User: A methionine on one helix of the DUF982 domain-containing protein from Phyllobacterium zundukense lies between both chains of my antibody Fv. What surrounds it?

Target: MRNRPFPYVTIMTERVGRMHNVSSVEEAAEWLVMYWPRKHGEKLEAARRACLDCLEGTVTCTAARDAFIDAAKEADIYIRQQKV

Starting Fv: VH: EVQLLESGGGVVQPGGSLRLSCAASGFTFSDKLMNWVRQAPGRGLEWVSAILEIFRFIYYADSVKGRFTISRDNSKNTLYLQMNSLRAEDTAVYYCAKAEEDEDSDYTGPLIDYWGQGTLVTVSS VL: DIVMTQSPLSLPVTPGEPASISCRSSQSLLNWEGDNLLDWYLQKPGQSPQLLIYLASNRFSGVPDRFSGSGSGTDFTLKISRVEAEDVGVYYCMQRLRLPWTFGQGTRLEIK

Here is the predicted structure of the unmutated complex.
Amino acid sequence: MRNRPFPYVTIMTERVGRMHNVSSVEEAAEWLVMYWPRKHGEKLEAARRACLDCLEGTVTCTAARDAFIDAAKEADIYIRQQKV
Amino acid sequence: EVQLLESGGGVVQPGGSLRLSCAASGFTFSDKLMNWVRQAPGRGLEWVSAILEIFRFIYYADSVKGRFTISRDNSKNTLYLQMNSLRAEDTAVYYCAKAEEDEDSDYTGPLIDYWGQGTLVTVSS
Amino acid sequence: DIVMTQSPLSLPVTPGEPASISCRSSQSLLNWEGDNLLDWYLQKPGQSPQLLIYLASNRFSGVPDRFSGSGSGTDFTLKISRVEAEDVGVYYCMQRLRLPWTFGQGTRLEIK
């Protein structure tokens, strides 16, 4: 099964003043591959790998979420995370 | 020259299975987002699934999730769509489509620039 | 899902006359760089779709300059300055801002 939820991470979107809560590994992978800002970076590459490895069952959802947060910070679109 | 050739279509009963193939040539296959798009007879276009092998990114339209599986074999430059639990509404021409990123801008994302000739799938009692 | 709405759905034209096709999206198609992620395809009778216009206004390689695209945000237009017999077919707009990528219903251009 590919449903890999995690406590949400809030990021900026391309629409000024708009935010989006990312709450699953599948959704994070979609954003990292398809909608990510133009910035290049090692954290982007690591997050793409971690999310896809989680979908294949070889890393935890927590590891994928942490990598996603790091990528969002690298891209200057991180806002906040759900406190859990 | 970019070439995409679909095969594997045919007539199946509801609940049946088919595997579609798309043979690709004329471009670097392994780093492109490859897509399946379908068109029911006399109807418009519906994007079905995509795969970007480098990141193993896979996406499915909700209408096919859990029933269809996209895959690729880079040694044969071939894209596949395994279709299970077929329904009458899956009847369509299925197109293989290549999408390529604009090297000048990462934000534009992949653009479908070339389509195959299509293969007909008919799901009929 | 982003809904794409085309008008008209049927467009009979006299050869040599201009044609105009409208496409409207349910939300803005602008990306981080201000590009409009809206493309136009033509499906000629019995053929697969072919790319005409990308990013709202750029002609793809080999597309005649009688085709032009314009618009921004949610409202887009494809224009053919002088329709020729080979332009017959169904024209689709497609958004690629968000998955699933979605198409308009199509506009059938016919010679009358």

Expert: That is target M34, contacted by HC F57, HC P110, LC L99 and LC W101. HC and LC mark the antibody's heavy and light chains, each numbered sequentially; unprefixed residues are the target's. On one flank, HC F55 meets R48 and HC R56 meets L52. On the other, LC W32 lies against T13, E14, P37 and I77. All structures and binding outcomes here are computed predictions, not measurements.

User: I'm tempted to drop HC R56K + HC Y107G + LC L99W. Would I miss a better binder?

Expert: No, drop it; predicted binding falls sharply. In the parent, meaning the best design so far, HC R56 forms a salt bridge with D53, HC Y107 touches W36, and LC L99 meets E30 and M34. The variant cannot be placed reliably, so its contacts offer no explanation.

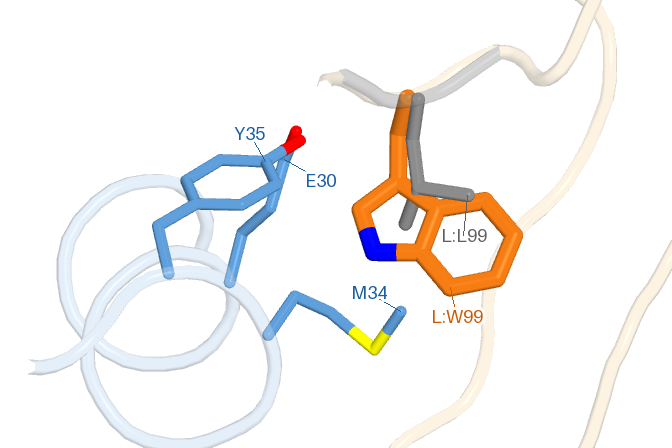
LC L99W is overlaid on the parent's pose near E30, M34 and Y35, with the old side chain gray, the new one orange and target residues blue. In every panel, a dashed line is a polar contact in that particular model; the discussion ignores those that don't recur across predictions.

User: Tag HC F57L + HC P110Q as better, worse or tie.

Expert: Better, as modelled, and it becomes the parent. HC L57 keeps the phenylalanine's contacts with E30, V33 and M34. HC Q110 still touches M34 and adds a hydrogen bond to the V33 backbone, which proline cannot donate. The pose shifts, bringing HC L33 onto M34 and HC I54 onto L52. Either substitution could be responsible.

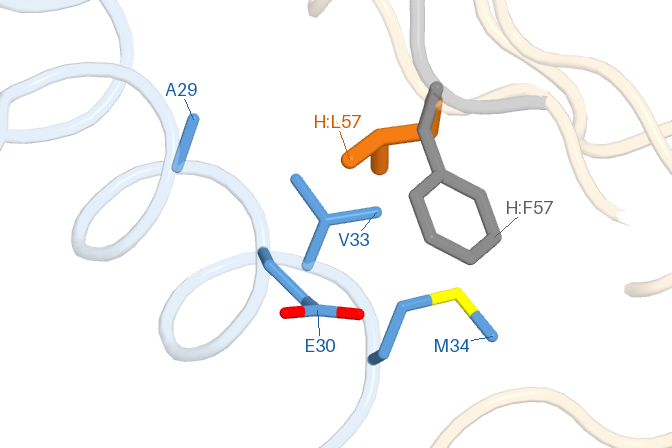
HC F57L is shown beside E30, V33 and M34, with the old binder overlaid on the new pose.

User: Should I expect HC L33N + HC E101D + LC L99I to leave binding intact?

Expert: No, expect it to become much worse. The pose moves, HC N33 gives up M34, and HC D101 loses the glutamate's salt bridge to R48, perhaps because aspartate is shorter. LC I99 engages M34 and Y35 more closely than leucine, apparently without compensating.

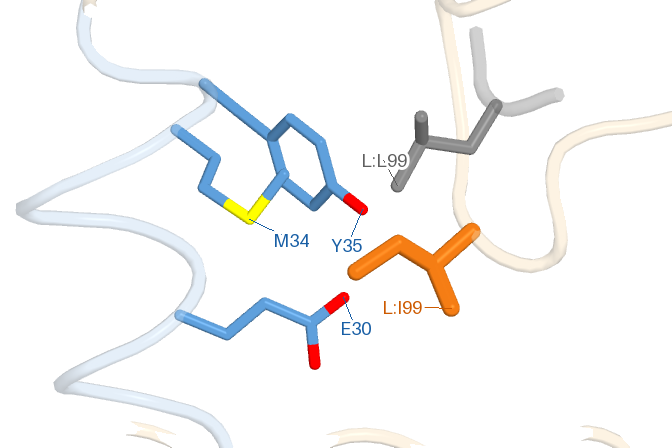
LC L99I appears with E30, M34 and Y35.

User: Is HC F55Y + HC T108V + LC W32I harmful or helpful?

Expert: Neither; it is predicted to be roughly neutral, so the parent stays. HC Y55 covers the same A29, V33, R48 and L52 patch, and HC V108 remains peripheral. LC I32 keeps E14, P37 and I77, trading T13 and a backbone hydrogen bond for contact with M12 and R15.

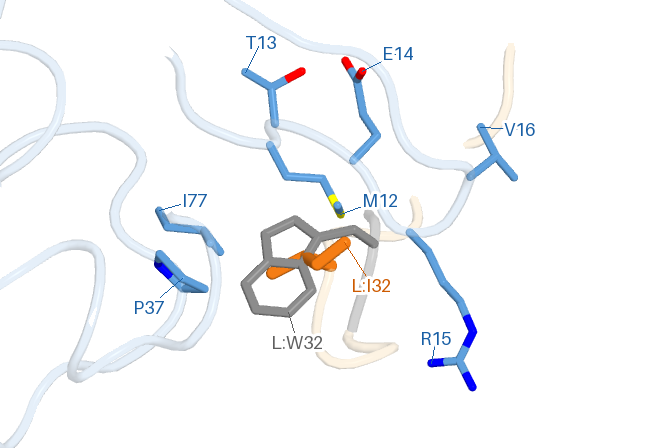
LC W32I is shown among M12, E14, R15, P37 and I77.

User: Would skipping HC T108V + LC L30Q + LC W32I + LC L99M mean missing a better binder?

Expert: Yes, keep it; predicted binding improves, and all four carry forward. Three marginal positions now engage: HC V108 rests on R38, LC Q30 reaches R15, and the LC M99 backbone hydrogen-bonds to Y35. LC I32 again adds M12. Since HC T108V and LC W32I also occur in the tied design, the other two may matter, but neither is isolated.

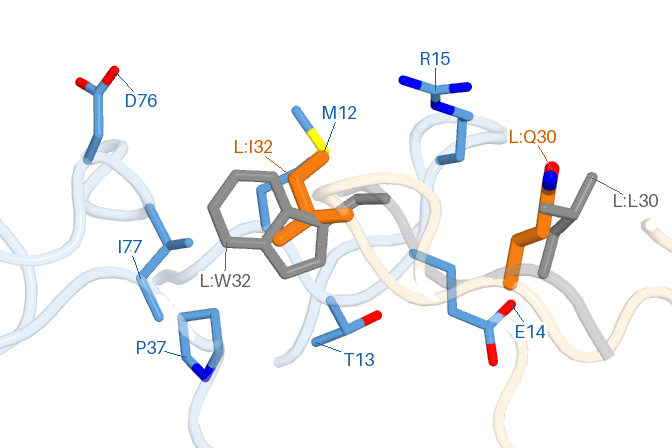
LC W32I + LC L30Q appears near M12, E14, R15, P37 and I77.

User: Better, worse or tie for HC F55V + HC R56A + LC G34P?

Expert: Far worse, by prediction. HC V55 retains A29 and V33 but no longer reaches R48 or L52. HC A56 loses the arginine's packing and hydrogen bond at L55, and LC P34 loses a faint contact with R15. Shrinking two neighboring side chains plausibly leaves this helical surface poorly covered.

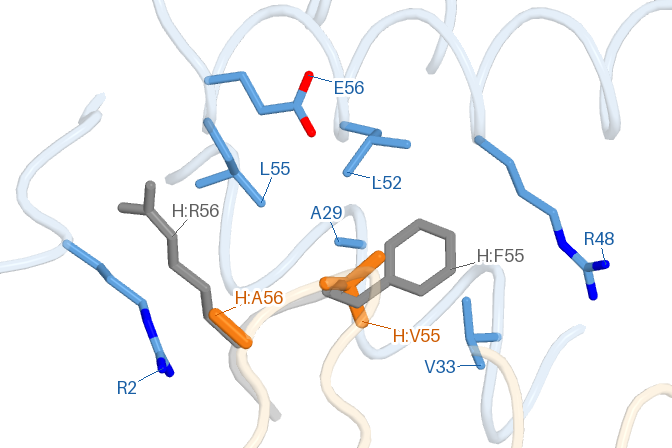
HC F55V + HC R56A is shown with A29, V33, R48, L52 and L55.

User: Does HC I54V + HC D106Y + LC N31D + LC G34W preserve binding or change it?

Expert: It changes predicted binding greatly, for the worse. The shorter HC V54 only grazes L52, and LC D31 stays marginal. HC Y106 gains backbone hydrogen bonds with R38 and K39, and LC W34 settles against R15, but HC S105 loses its bonds to R38 and H40. The losses may outweigh the additions.

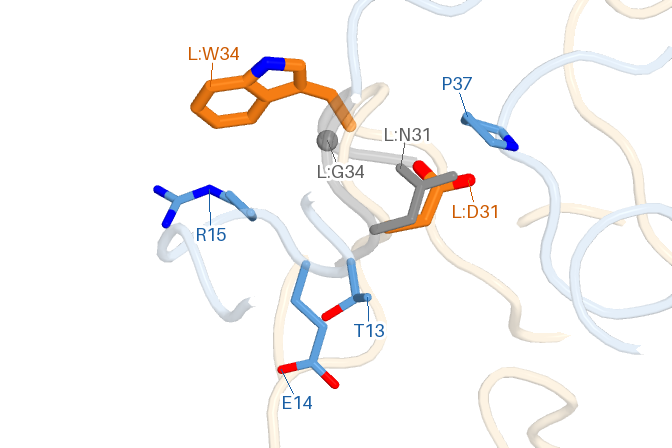
LC N31D + LC G34W appears beside T13, E14, R15 and P37.

User: Does HC R56N + LC I32W help or harm the complex?

Expert: It harms it in the model. LC W32 touches more of the target than isoleucine, including W31 and W36, and bonds to the Y35 backbone. However, the pose shifts and HC N56 leaves L55 for M1. Tryptophan serves earlier parents adequately, so I suspect the lost arginine.

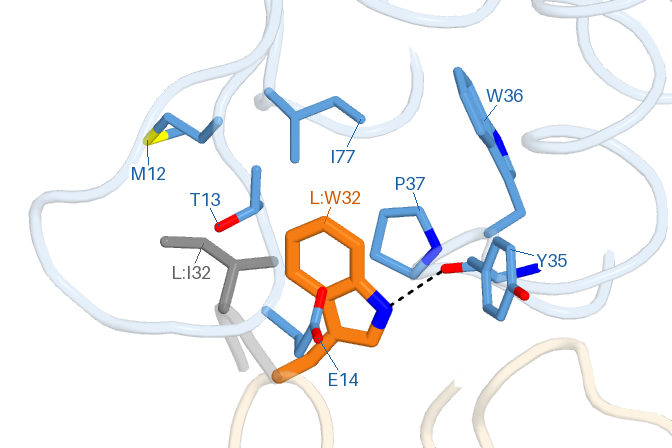
LC I32W is shown with M12, E14, Y35, W36, P37 and I77.

User: If I drop HC D31T + HC F55Y + LC E33S, do I lose a better binder?

Expert: Yes; it is predicted to bind better and becomes the parent. The contacts don't show why. HC position 31 has no stable contact either way, and HC Y55 keeps the phenylalanine's partners. LC S33 retains a hydrogen bond to the R38 backbone while shedding the glutamate's other contacts. Removing two negative charges might contribute.

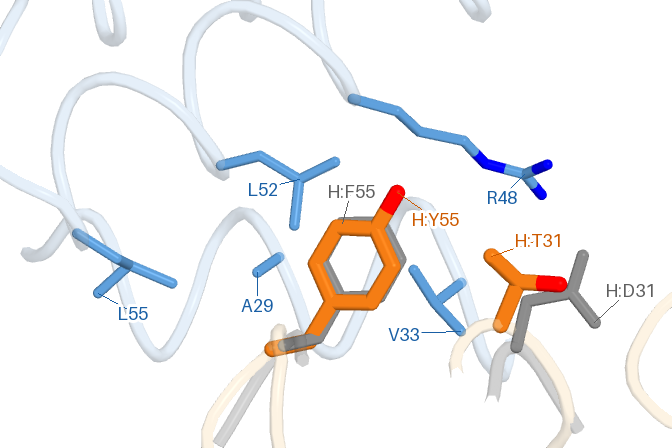
HC F55Y + HC D31T is shown with A29, V33, R48 and L52.

User: How would you tag HC Y55W + HC L57F + HC Q110Y + LC S33Y?

Expert: Worse, as computed. HC W55 covers the same patch, HC F57 adds A29, and LC Y33 lies on P37 and R38, moving its hydrogen bond to A75. HC Y110 loses the bond to V33, while HC L33, HC I54 and HC R56 lose contacts too. The added bulk may disturb the surrounding fit.

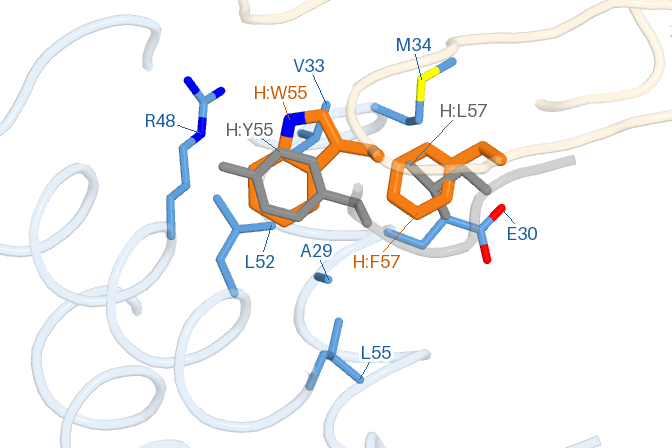
HC Y55W + HC L57F appears against A29, V33, M34, R48 and L52.

User: Should binding survive HC D102F + LC N31S + LC I32S + LC S33A unchanged?

Expert: No, a large decline is predicted. LC S32 keeps only E14, abandoning M12, T13, P37 and I77; serine is probably too small and polar for that largely hydrophobic patch. LC A33 loses the hydrogen bond to R38, HC F102 exchanges H40 for a backbone bond to K39, and LC S31 remains marginal.

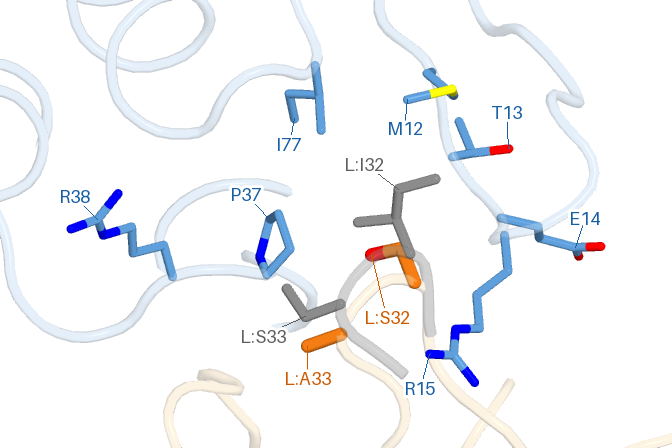
LC I32S + LC S33A is shown near M12, E14, P37, R38 and I77.

User: Is HC Y55I + LC G34L helpful or harmful?

Expert: Harmful, in the prediction. HC I55 holds A29, V33 and L52 but loses R48, and HC L57 slips off V33. LC L34 makes fuller contact with R15 than glycine does. A flat ring may reach along R48 in a way a short, branched side chain cannot.

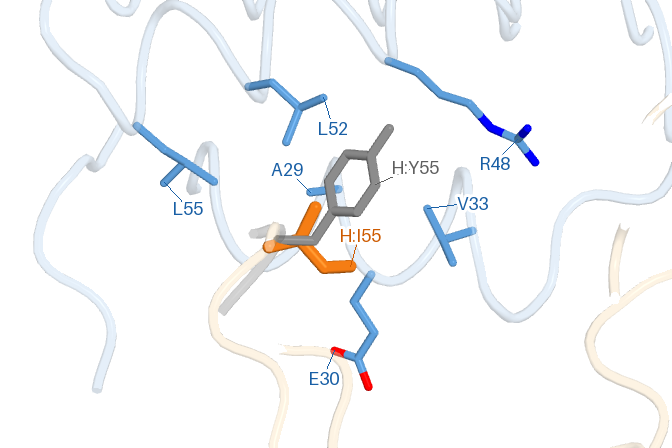
HC Y55I appears with A29, V33, R48 and L52.

User: Would discarding HC I54V + HC S105A + HC Q110A cost me a better binder?

Expert: No; modelled binding declines steeply. HC V54 again pulls back from L52, HC A110 loses both V33 and M34, and the backbone bond at HC position 105 moves from R38 to K39. The salt bridge between HC E101 and R48 also disappears. These side chains seem too short to maintain the fit.

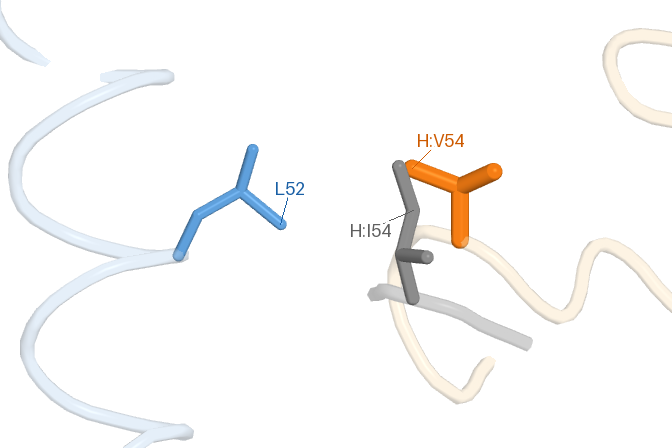
HC I54V is shown beside L52.

User: Which tag fits HC L57F + HC D106N: better, worse or tie?

Expert: Worse, by a wide predicted margin. HC F57 adds A29 to the leucine's contacts, and HC N106 brushes K39 instead of R38. Such small differences don't explain the drop, though crowding by the ring or loss of the charge might.

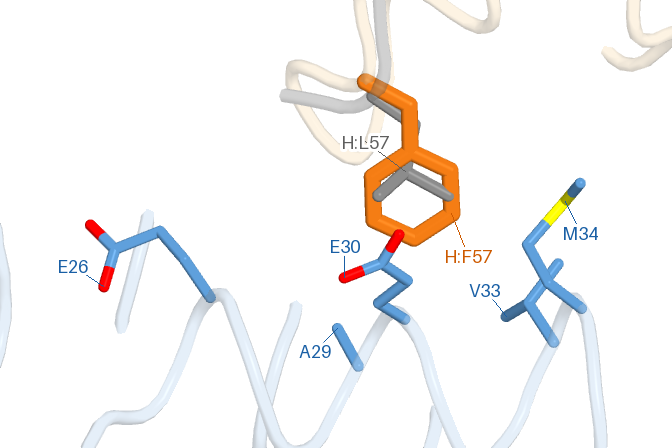
HC L57F appears among A29, E30, V33 and M34.

User: Will HC D102T + LC S33Q + LC L97V leave binding as it is?

Expert: No, expect a change for the worse. HC T102 loses the hydrogen bond to H40, and LC Q33 trades its bond to the R38 backbone for packing against P37. LC V97, like leucine, only skims Y35. The lost polar contacts are the likeliest cause.

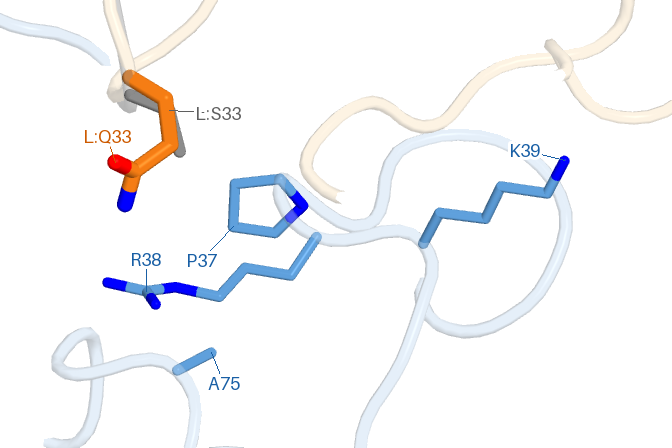
LC S33Q is shown with P37, R38, K39 and A75.

User: Is the complex helped or harmed by HC V108N + LC I32F + LC D35E?

Expert: Harmed, according to the model. HC N108 gains hydrogen bonds to the W36 and R38 backbones, but LC F32 exchanges I77 for R15, and LC E35 loses the aspartate's salt bridge to R38. With the charge unchanged, that bridge seems to depend on geometry.

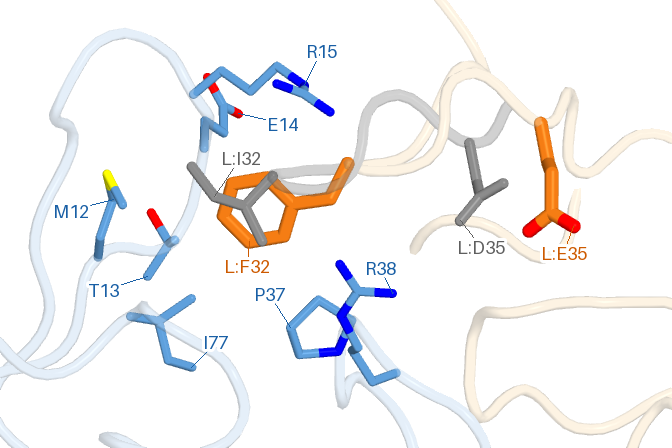
LC I32F + LC D35E appears near M12, R15, P37, R38 and I77.

User: I'm inclined to leave out HC D106E + LC G34L. Would I miss an improvement?

Expert: No, predicted binding is about the same, and the parent stays. HC E106 grazes R38 just as aspartate does, and LC L34 leans on R15 without evident benefit. That tolerance suggests HC Y55I is the costly half of the earlier pairing with LC G34L.

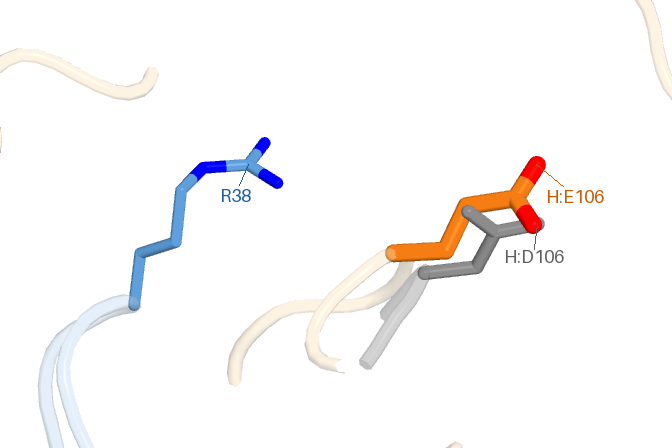
HC D106E is shown beside R38.

User: Which design is best overall?

Expert: The one carrying HC D31T + HC F55Y + HC F57L + HC T108V + HC P110Q + LC L30Q + LC W32I + LC E33S + LC L99M. It is predicted to bind far better than the starting Fv, with a confidently modelled interface.

Its sequence: VH: EVQLLESGGGVVQPGGSLRLSCAASGFTFSTKLMNWVRQAPGRGLEWVSAILEIYRLIYYADSVKGRFTISRDNSKNTLYLQMNSLRAEDTAVYYCAKAEEDEDSDYVGQLIDYWGQGTLVTVSS VL: DIVMTQSPLSLPVTPGEPASISCRSSQSLQNISGDNLLDWYLQKPGQSPQLLIYLASNRFSGVPDRFSGSGSGTDFTLKISRVEAEDVGVYYCMQRLRMPWTFGQGTRLEIK

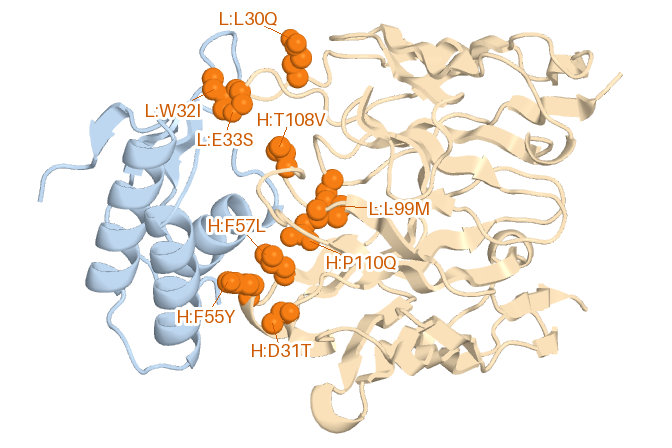
The whole final complex shows the target in pale blue and the binder in pale orange, with side chains that differ from the start as orange spheres.

User: What does this target want from a binder?

Expert: Substitutions come in groups here, so preferences at single positions are inferences. At the center, the predictions favor enclosing M34 with HC L33, HC L57 and HC Y59, while HC Q110 donates a hydrogen bond to the V33 backbone. Alongside, they favor tyrosine or phenylalanine at HC 55 to span A29, V33, R48 and L52, isoleucine at HC 54 to reach L52, and arginine at HC 56 to bond with the L55 backbone.

On the other flank, they favor a substantial hydrophobic residue at LC 32, with isoleucine covering M12, P37 and I77, next to a small hydrogen bond donor, LC S33. Polar pairs complete the rim: HC E101 with R48, HC D102 with H40, LC D35 with R38, and LC R98 with E14.

Predicted binding suffers in designs that shorten HC 54, 55 or 56, restore phenylalanine at HC 57, replace HC Q110, put serine or phenylalanine at LC 32, or break the rim pairs at R48, H40 or R38. Bigger rings often add contacts without improving the prediction, so avoid bulk for its own sake.